A tyrosine on one helix of the target, a STAS/SEC14 domain-containing protein from Gammaproteobacteria, is the landmark of this binding site. Beside it lie a leucine, a threonine and a serine, while a second helical stretch offers a phenylalanine and several polar side chains. A 93-residue minibinder faces this surface with its second and third helices. All structures and binding outcomes here are computational estimates, and none has been measured.

Target sequence: MTDSAGTTTDYKISIDSNAHYIFVDVLRPMTSELGRRCAEDAVRLGERNGIKCFLVDLRGSPNIQSTLPNYQFAYHDMKELGFPKDSRSALLIDPDDRSHDFMETVFNNAGYNIRIFTDPERALAWLSS

Starting binder: MPKDFIEFLEEVAAEEAGSDDEEPVPVEFEVPGFKETYSKATLKAINRRLKDEYLPALYERILEADPDEVEEIEASLEYGLQFQRQARRRIEE

In silico complex, binder last:
């Protein structure tokens, strides 16, 4: 069973046309509340469709939270929503966007396989590797 | 740079001193006045303890902290994460 996109004014979620990954297009500055909603919807769609690879487009969506809320998100919120540790998530950011700088480290410390990319082709290659 | 983070680094480095057959690898922070070299073994030990001990303990402290303490604890989190990022790159080289 294939499920279509979930869409709100804050983000859009869809399945890749070849069913290889879930695409999350984030349309607002990133906060813990938005991140939780995105992650919950993406994980549910992935579970329904047997997909554990996520491509999250954060270009134009700077992280507006400080270090502590971001740390809390990685440890508390991700655990609470049951984000799968055997998944892969590639985060696309703008090349000059420093606002997500430490999230890769924080997520990996919490046990999640999440990496930041500025090149979509490299992100997709990593998701399929 | 927070004194408790410097003391942590010194403690781990002292504990690893007897196993230094490896060539030192430089680690630079964005903080003026701090420049150190560490063996790869010491960097791995520091990063393991940052992940498993130091950073989780800071997180537990901040949950119970008075508002006056939060800024200092958050600064220590930032330095610890910054150190991990730099050290991870050096270890993987």
């Amino acid at each position: 069973m294939t499920d279509s996109a979930g869409t709100t004014t804050d983000y859009k979620i869809s399945i890749d046309s070849n069913a290889h990954y879930i695409f999350v297009d984030v349309l607002r500055p990133m906060t813990s509340e938005l991140g939780r909603r995105c992650a919950e919807d993406a994980v549910r769609l992935g579970e329904r469709n047997g997909i554990k690879c996520f491509l999250v487009d954060l270009r134009g969506s700077p992280n507006i939270q400080s270090t502590l809320p971001n740390y809390q998100f990685a440890y508390h919120d991700m655990k609470e929503l049951g984000f799968p540790k055997d998944s892969r998530s590639a985060l696309l950011i703008d090349p000059d966007d420093r606002s997500h700088d430490f999230m890769e480290t924080v997520f990996n410390n919490a046990g999640y396989n999440i990496r930041i990319f500025t090149d979509p082709e490299r992100a997709l290659a990593w998701l399929s590797s | 740079m927070p004194k408790d983070f410097i003391e942590f680094l010194e403690e781990v480095a002292a504990e690893e001193a007897g196993s230094d057959d490896e060539e030192p690898v430089p680690v630079e922070f964005e903080v003026p006045g701090f420049k150190e070299t560490y063996s790869k073994a010491t960097l791995k030990a520091i990063n393991r303890r940052l992940k498993d001990e130091y950073l989780p303990a800071l997180y537990e402290r901040i949950l119970e902290a008075d508002p006056d303490e939060v800024e200092e604890i958050e600064a220590s989190l930032e330095y610890g994460l910054q150190f991990q990022r730099q050290a991870r790159r050096r270890i993987e080289e």

Each mutant is compared with the parent sequence, meaning the best design up to that point. Substitutions are always in the binder.

The binder's Lys51, on helix 2, rests against target Asn109, and its Leu81, on helix 3, meets target Tyr71 and Val106. Would Lys51Ala with Leu81Phe make a stronger or a weaker candidate? Much weaker, the prediction says. The mutant has no reliable bound position. Alanine may be too short to reach the asparagine, or phenylalanine too bulky for its place, but the two effects cannot be separated.

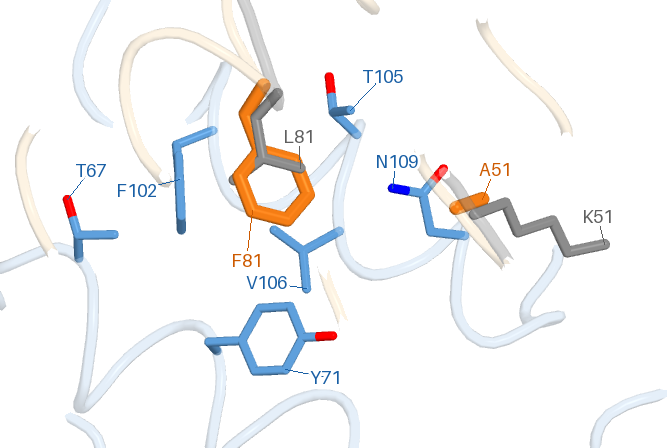
Lys51Ala and Leu81Phe near target Tyr71, Val106 and Asn109, with old side chains gray, new ones orange and target residues blue. In every panel, a dashed line is a polar contact in that particular model; the discussion ignores those that don't recur across predictions.

Is binding preserved, improved or reduced when Lys51Leu alone alters the contact with target Asn109? Sharply reduced, as modelled, again without a credible complex. Leucine is shorter, branched and uncharged, so the position probably needs lysine's reach, its charge or both.

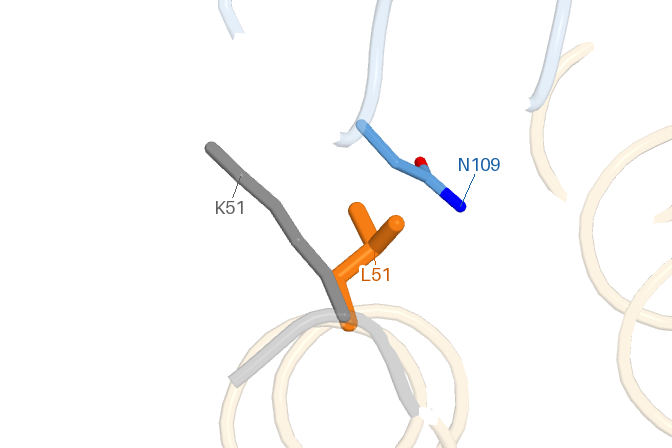
Lys51Leu beside target Asn109, overlaid on the parent's pose.

On binder helix 3, Gln84 lies against target Thr105 and hydrogen-bonds to target Asn109. Put plainly, does Gln84Leu help or harm? It harms predicted binding badly, and the binder finds no convincing placement. Leucine is similar in size but cannot hydrogen-bond through its side chain, which suggests that the amide matters.

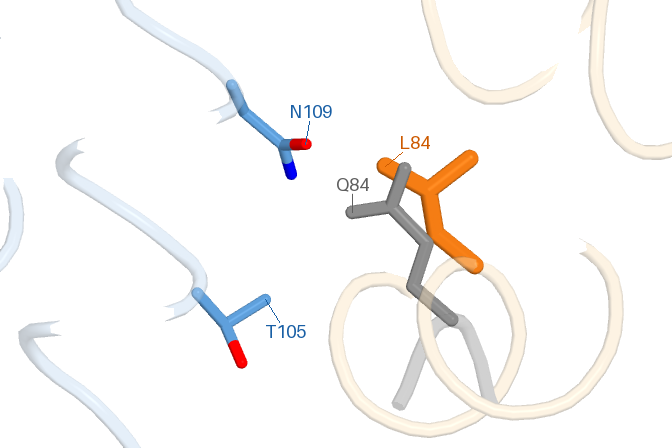
Gln84Leu with target Thr105 and Asn109.

One turn along, the binder's Arg88 only grazes target Asn108. Would Arg88Lys be worth keeping? Not especially; computed binding barely changes, and the parent sequence stays. Lysine makes the same glancing contact, as might be expected of one long, positive side chain replacing another at the rim.

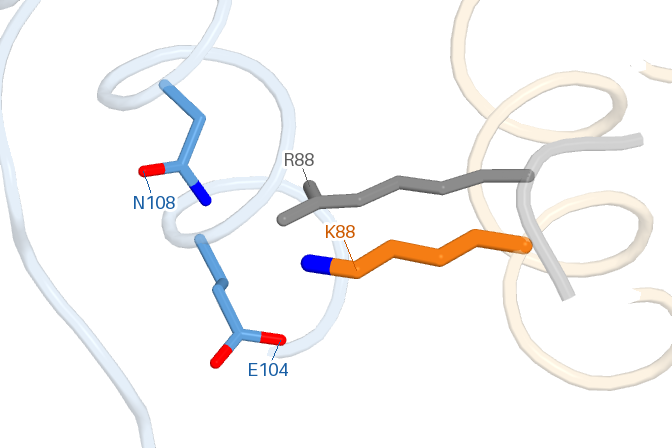
Arg88Lys near target Glu104 and Asn108.

The binder's Pro26 sits in a loop with no lasting target contact, while Leu77 on helix 3 leans on target Tyr71. Does Pro26Glu with Leu77Met improve binding, or is it a liability? It improves predicted binding, and this mutant becomes the parent sequence. Met77 keeps Tyr71 and also reaches target Thr67, whereas Glu26 stays clear of the target. Binder Leu81 gains target Thr105 and binder Arg88 gains a hydrogen bond to target Asn109, though binder Gln82 loses target Phe102. The longer, flexible methionine is the likelier cause, but neither substitution is tested alone.

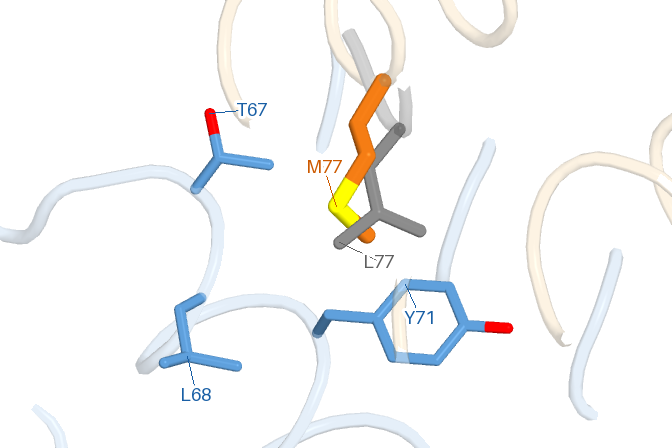
Leu77Met among target Thr67, Leu68 and Tyr71.

Leu55, on binder helix 2, also lies against target Tyr71, and binder Arg88 now hydrogen-bonds to target Asn109 and the backbone of Thr105. Would Leu55Gln with Arg88Leu be stronger or weaker? Weaker, by the prediction, so both are dropped. Gln55 still touches Tyr71 and adds a hydrogen bond to it, and binder Leu81 picks up contact with that tyrosine, but Leu88 loses touch with the target. Placing a polar amide against the ring may cost more than the new bond repays, although either substitution could be responsible.

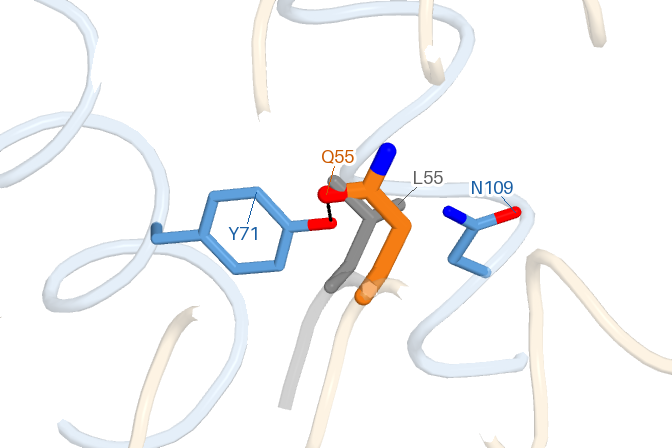
Leu55Gln with target Tyr71 and Asn109.

In this parent sequence, Gln84 still touches target Thr105 and hydrogen-bonds to target Asn109. Is binding preserved, improved or reduced by Gln84Leu here? Greatly reduced in the model, with no dependable bound arrangement. The same result in two backgrounds strengthens the inference that this position needs a hydrogen-bonding partner for the asparagine.

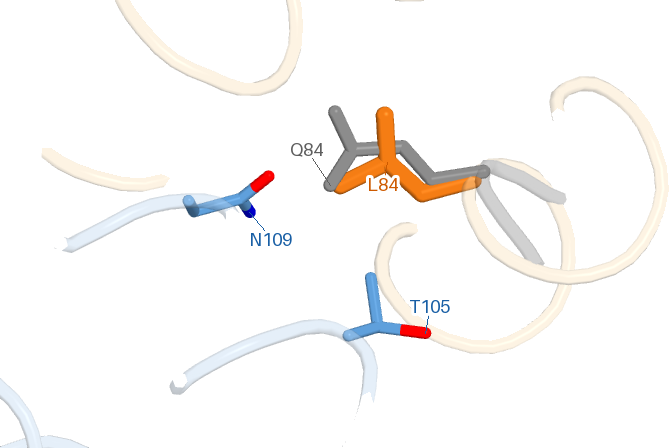
Gln84Leu near target Thr105 and Asn109, superimposed on the parent's pose.

Does Arg88Met, replacing the arginine that bonds to target Asn109 and the Thr105 backbone, help or harm? Neither, really, as far as the prediction goes, and it is not adopted. Methionine makes no lasting contact, so those hydrogen bonds appear dispensable. That shifts some suspicion toward Leu55Gln in the earlier pair, though leucine at 88 need not behave like methionine.

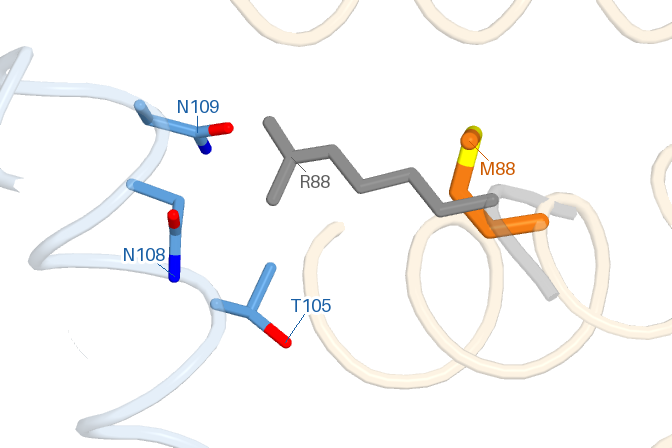
Arg88Met near target Thr105, Asn108 and Asn109.

Glu78, on binder helix 3, touches and hydrogen-bonds to target Thr67. If Glu78Asn were adopted, would it be worth keeping? Not especially; modelled binding is about the same, so glutamate remains. Asparagine leaves Thr67 and rests on target Phe102, perhaps trading one modest contact for another.

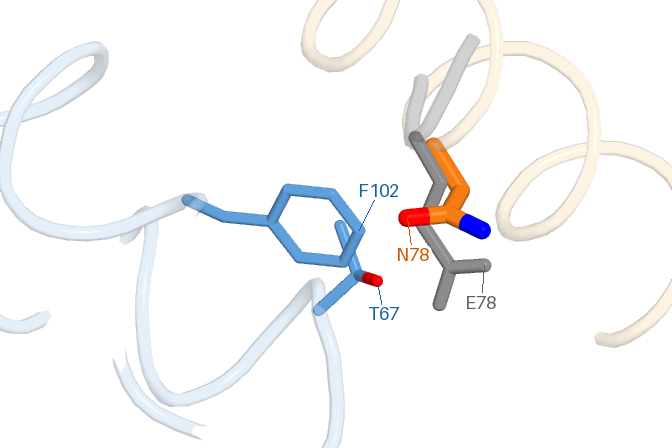
Glu78Asn with target Thr67 and Phe102.

Back on binder helix 2, Lys51 still lies against target Asn109. Is Lys51Arg an improvement or a liability? It improves computed binding and joins the parent sequence. Arginine touches the same asparagine, so no new partner explains the gain. It keeps the length and positive charge that alanine and leucine lack, and its broad, flat tip may fit better against the amide.

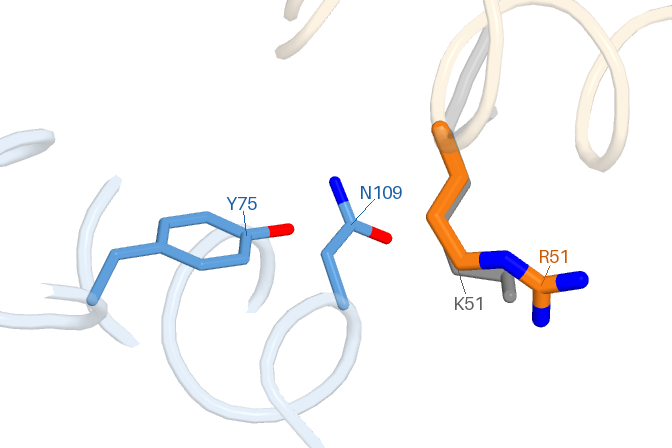
Lys51Arg with target Tyr75 and Asn109.

The binder's Glu30, on its first strand, has no regular target contact, and its Glu78 now rests on target Phe102. Would Glu30Gln with Glu78Tyr be a stronger or a weaker candidate? Weaker, it seems from the model, and neither is kept. Gln30 stays off the interface, while Tyr78 loses Phe102 and only brushes target Thr67. A large ring may fit poorly where glutamate and asparagine both serve, though Glu30Gln cannot be cleared.

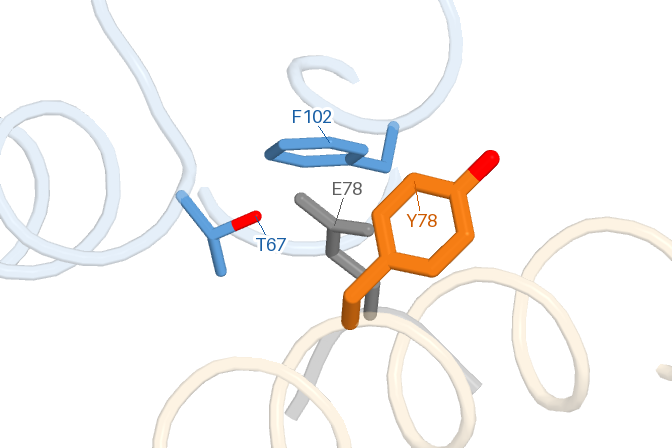
Glu78Tyr near target Thr67 and Phe102.

Arg85, on binder helix 3, lies against target Asp101 and forms a salt bridge with it, close to the like charge of target Arg98. Binder Arg88 now just skims target Thr105 and Asn108. Is binding preserved, improved or reduced after Arg85Lys with Arg88Leu? Reduced, as predicted, so the parent sequence stands. Lys85 loses the salt bridge and only grazes Asp101 and Thr105, and Leu88 has no stable contact. Both mutants carrying Arg88Leu fare worse, but each has a second substitution, leaving the cause open.

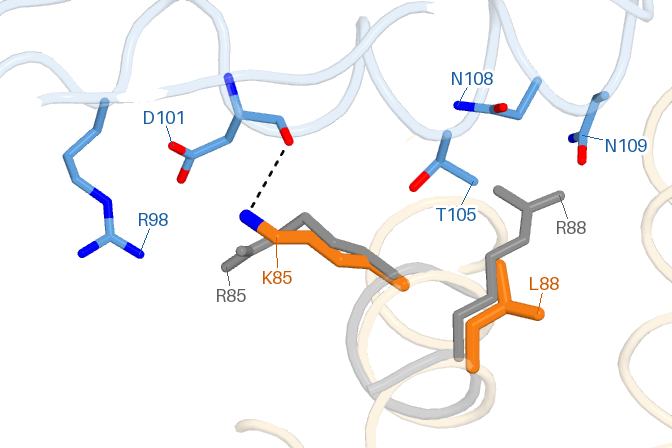
Arg85Lys and Arg88Leu near target Arg98, Asp101, Thr105 and Asn108.

Tyr59, on binder helix 2, spreads across target Leu68, Tyr71 and Gln72. Plainly, does Tyr59Phe help or harm? It harms predicted binding, and tyrosine stays. Phenylalanine keeps all those partners, so the contacts do not explain the decline. The missing hydroxyl may suit the partly polar surroundings near Gln72.

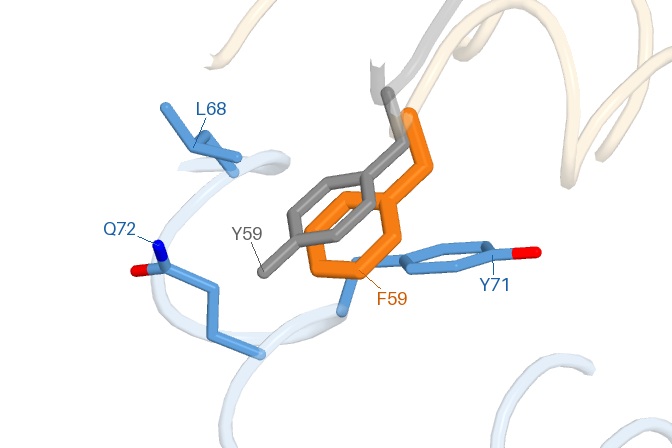
Tyr59Phe against target Leu68, Tyr71 and Gln72.

Further along that helix, the binder's Ile62 touches target Leu68. Would Ile62Gly be worth keeping? Yes, computed binding improves, and it enters the parent sequence. Glycine hardly touches Leu68, and binder Tyr59 loses that contact, but binder Val70 and Met77 now close on the leucine. Glycine usually destabilizes a helix, yet here removing a bulky side chain may let Leu68 settle against helix 3.

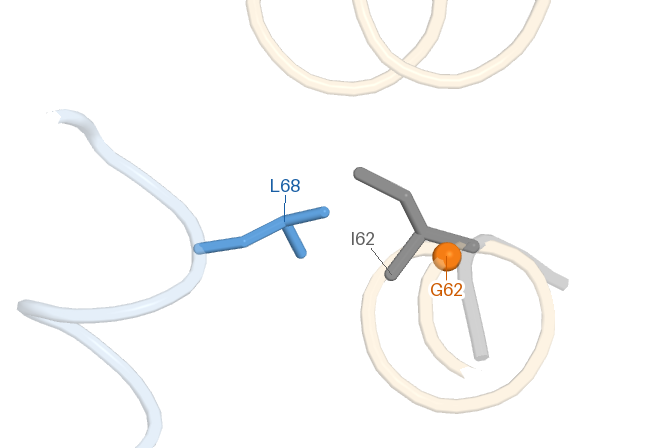
Ile62Gly beside target Leu68.

The binder's Arg85 now forms salt bridges with target Asp101 and Glu104, besides lying against Asp101 and hydrogen-bonding to its backbone. Does Arg85Gln improve binding, or is it a liability? Neither; it is predicted to be neutral, and arginine is retained. Glutamine only brushes target Asp101 and Thr105. Water competes strongly for exposed charges, which may be why these bridges add little. Their loss alone is therefore a doubtful explanation for the Arg85Lys pair's result.

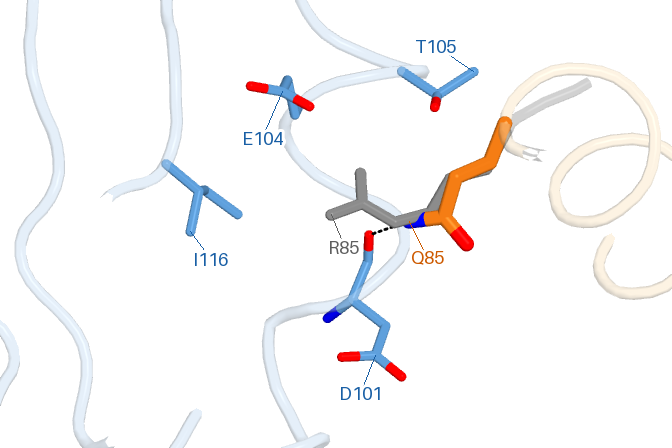
Arg85Gln near target Asp101, Glu104 and Thr105.

Glu74, on binder helix 3, hydrogen-bonds to target Ser66 and the Leu68 backbone while touching Thr67 and Leu68. Binder Gln84 keeps its contacts with target Thr105 and Asn109. Would Glu74Lys with Gln84Glu be stronger or weaker? Far weaker in the prediction, which yields no trustworthy complex. Glutamate can accept hydrogen bonds from the backbone at the start of a target helix, and lysine cannot. Gln84Glu, meanwhile, swaps a hydrogen-bond donor for a negative charge. Either could account for the loss.

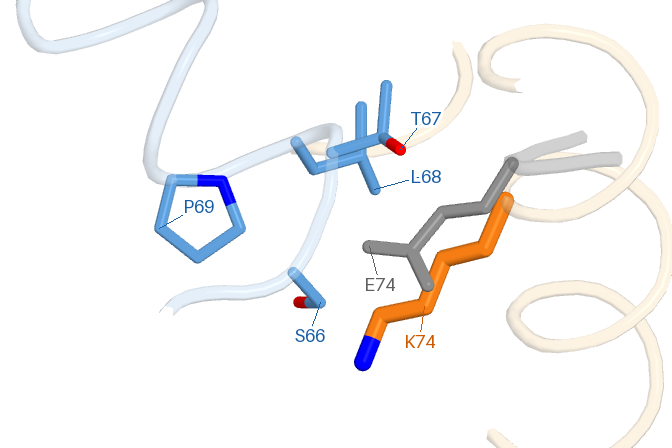
Glu74Lys near target Ser66, Thr67, Leu68 and Pro69, laid over the parent's pose.

Glu36, on the binder's second strand, makes no consistent contact with the target. Is binding preserved, improved or reduced by Glu36Arg? Preserved, as modelled, and the parent sequence is unchanged. Arg36 is likewise away from the target, which probably makes the charge reversal harmless. Binder Leu55 loses its contact with target Tyr71 without evident cost.

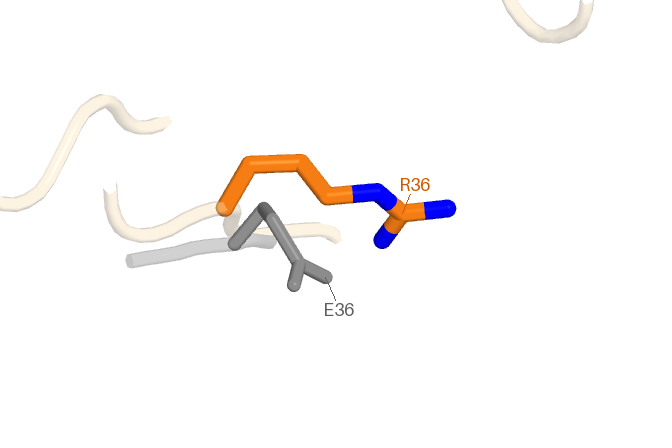
Glu36Arg, with no target residue near enough to be drawn.

Gln82, on binder helix 3, is again resting on target Phe102. Does Gln82Ala help or harm? Neither, really; predicted binding holds level, and glutamine stays. Alanine loses the contact, which suggests it is a peripheral one.

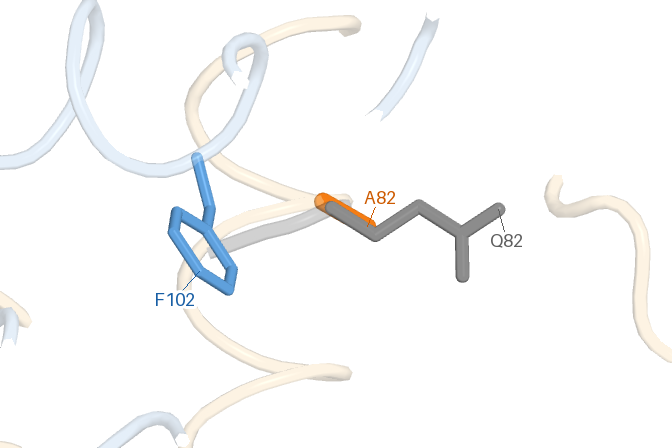
Gln82Ala beside target Phe102.

The best design overall carries Pro26Glu, Lys51Arg, Ile62Gly and Leu77Met. Its interface is modelled with confidence, and its predicted binding is far better than that of the starting binder.

Final binder: MPKDFIEFLEEVAAEEAGSDDEEPVEVEFEVPGFKETYSKATLKAINRRLRDEYLPALYERGLEADPDEVEEIEASMEYGLQFQRQARRRIEE

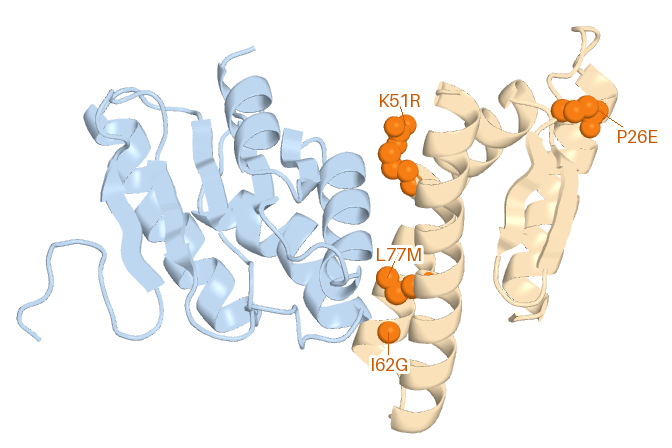
The whole final complex, with the target pale blue, the binder pale orange and side chains that differ from the start shown as orange spheres.

The predictions favor a binder that meets target Asn109 with two polar side chains: a long, positive one at binder position 51, preferably arginine, and glutamine at 84. Leucine at either position is strongly disfavored. At the other end of the site, they support keeping binder Glu74 against target Ser66 and the Leu68 backbone, although its only replacement comes in a pair.

Between these ends, the favored design covers target Leu68 and Tyr71 with binder Leu55, Tyr59, Val70 and Met77, and sets binder Leu81 against target Phe102, Thr105 and Val106. The predictions prefer tyrosine to phenylalanine at 59, and glycine to isoleucine at 62. Binder positions 78, 82, 85 and 88 each tolerate losing their contacts. Paired substitutions give less certain warnings against glutamine at 55, large rings at 78 and 81, glutamate at 84, lysine at 85 and leucine at 88. Overall, the predictions favor a close nonpolar fit around the target's leucine and tyrosine, flanked by well-placed polar groups.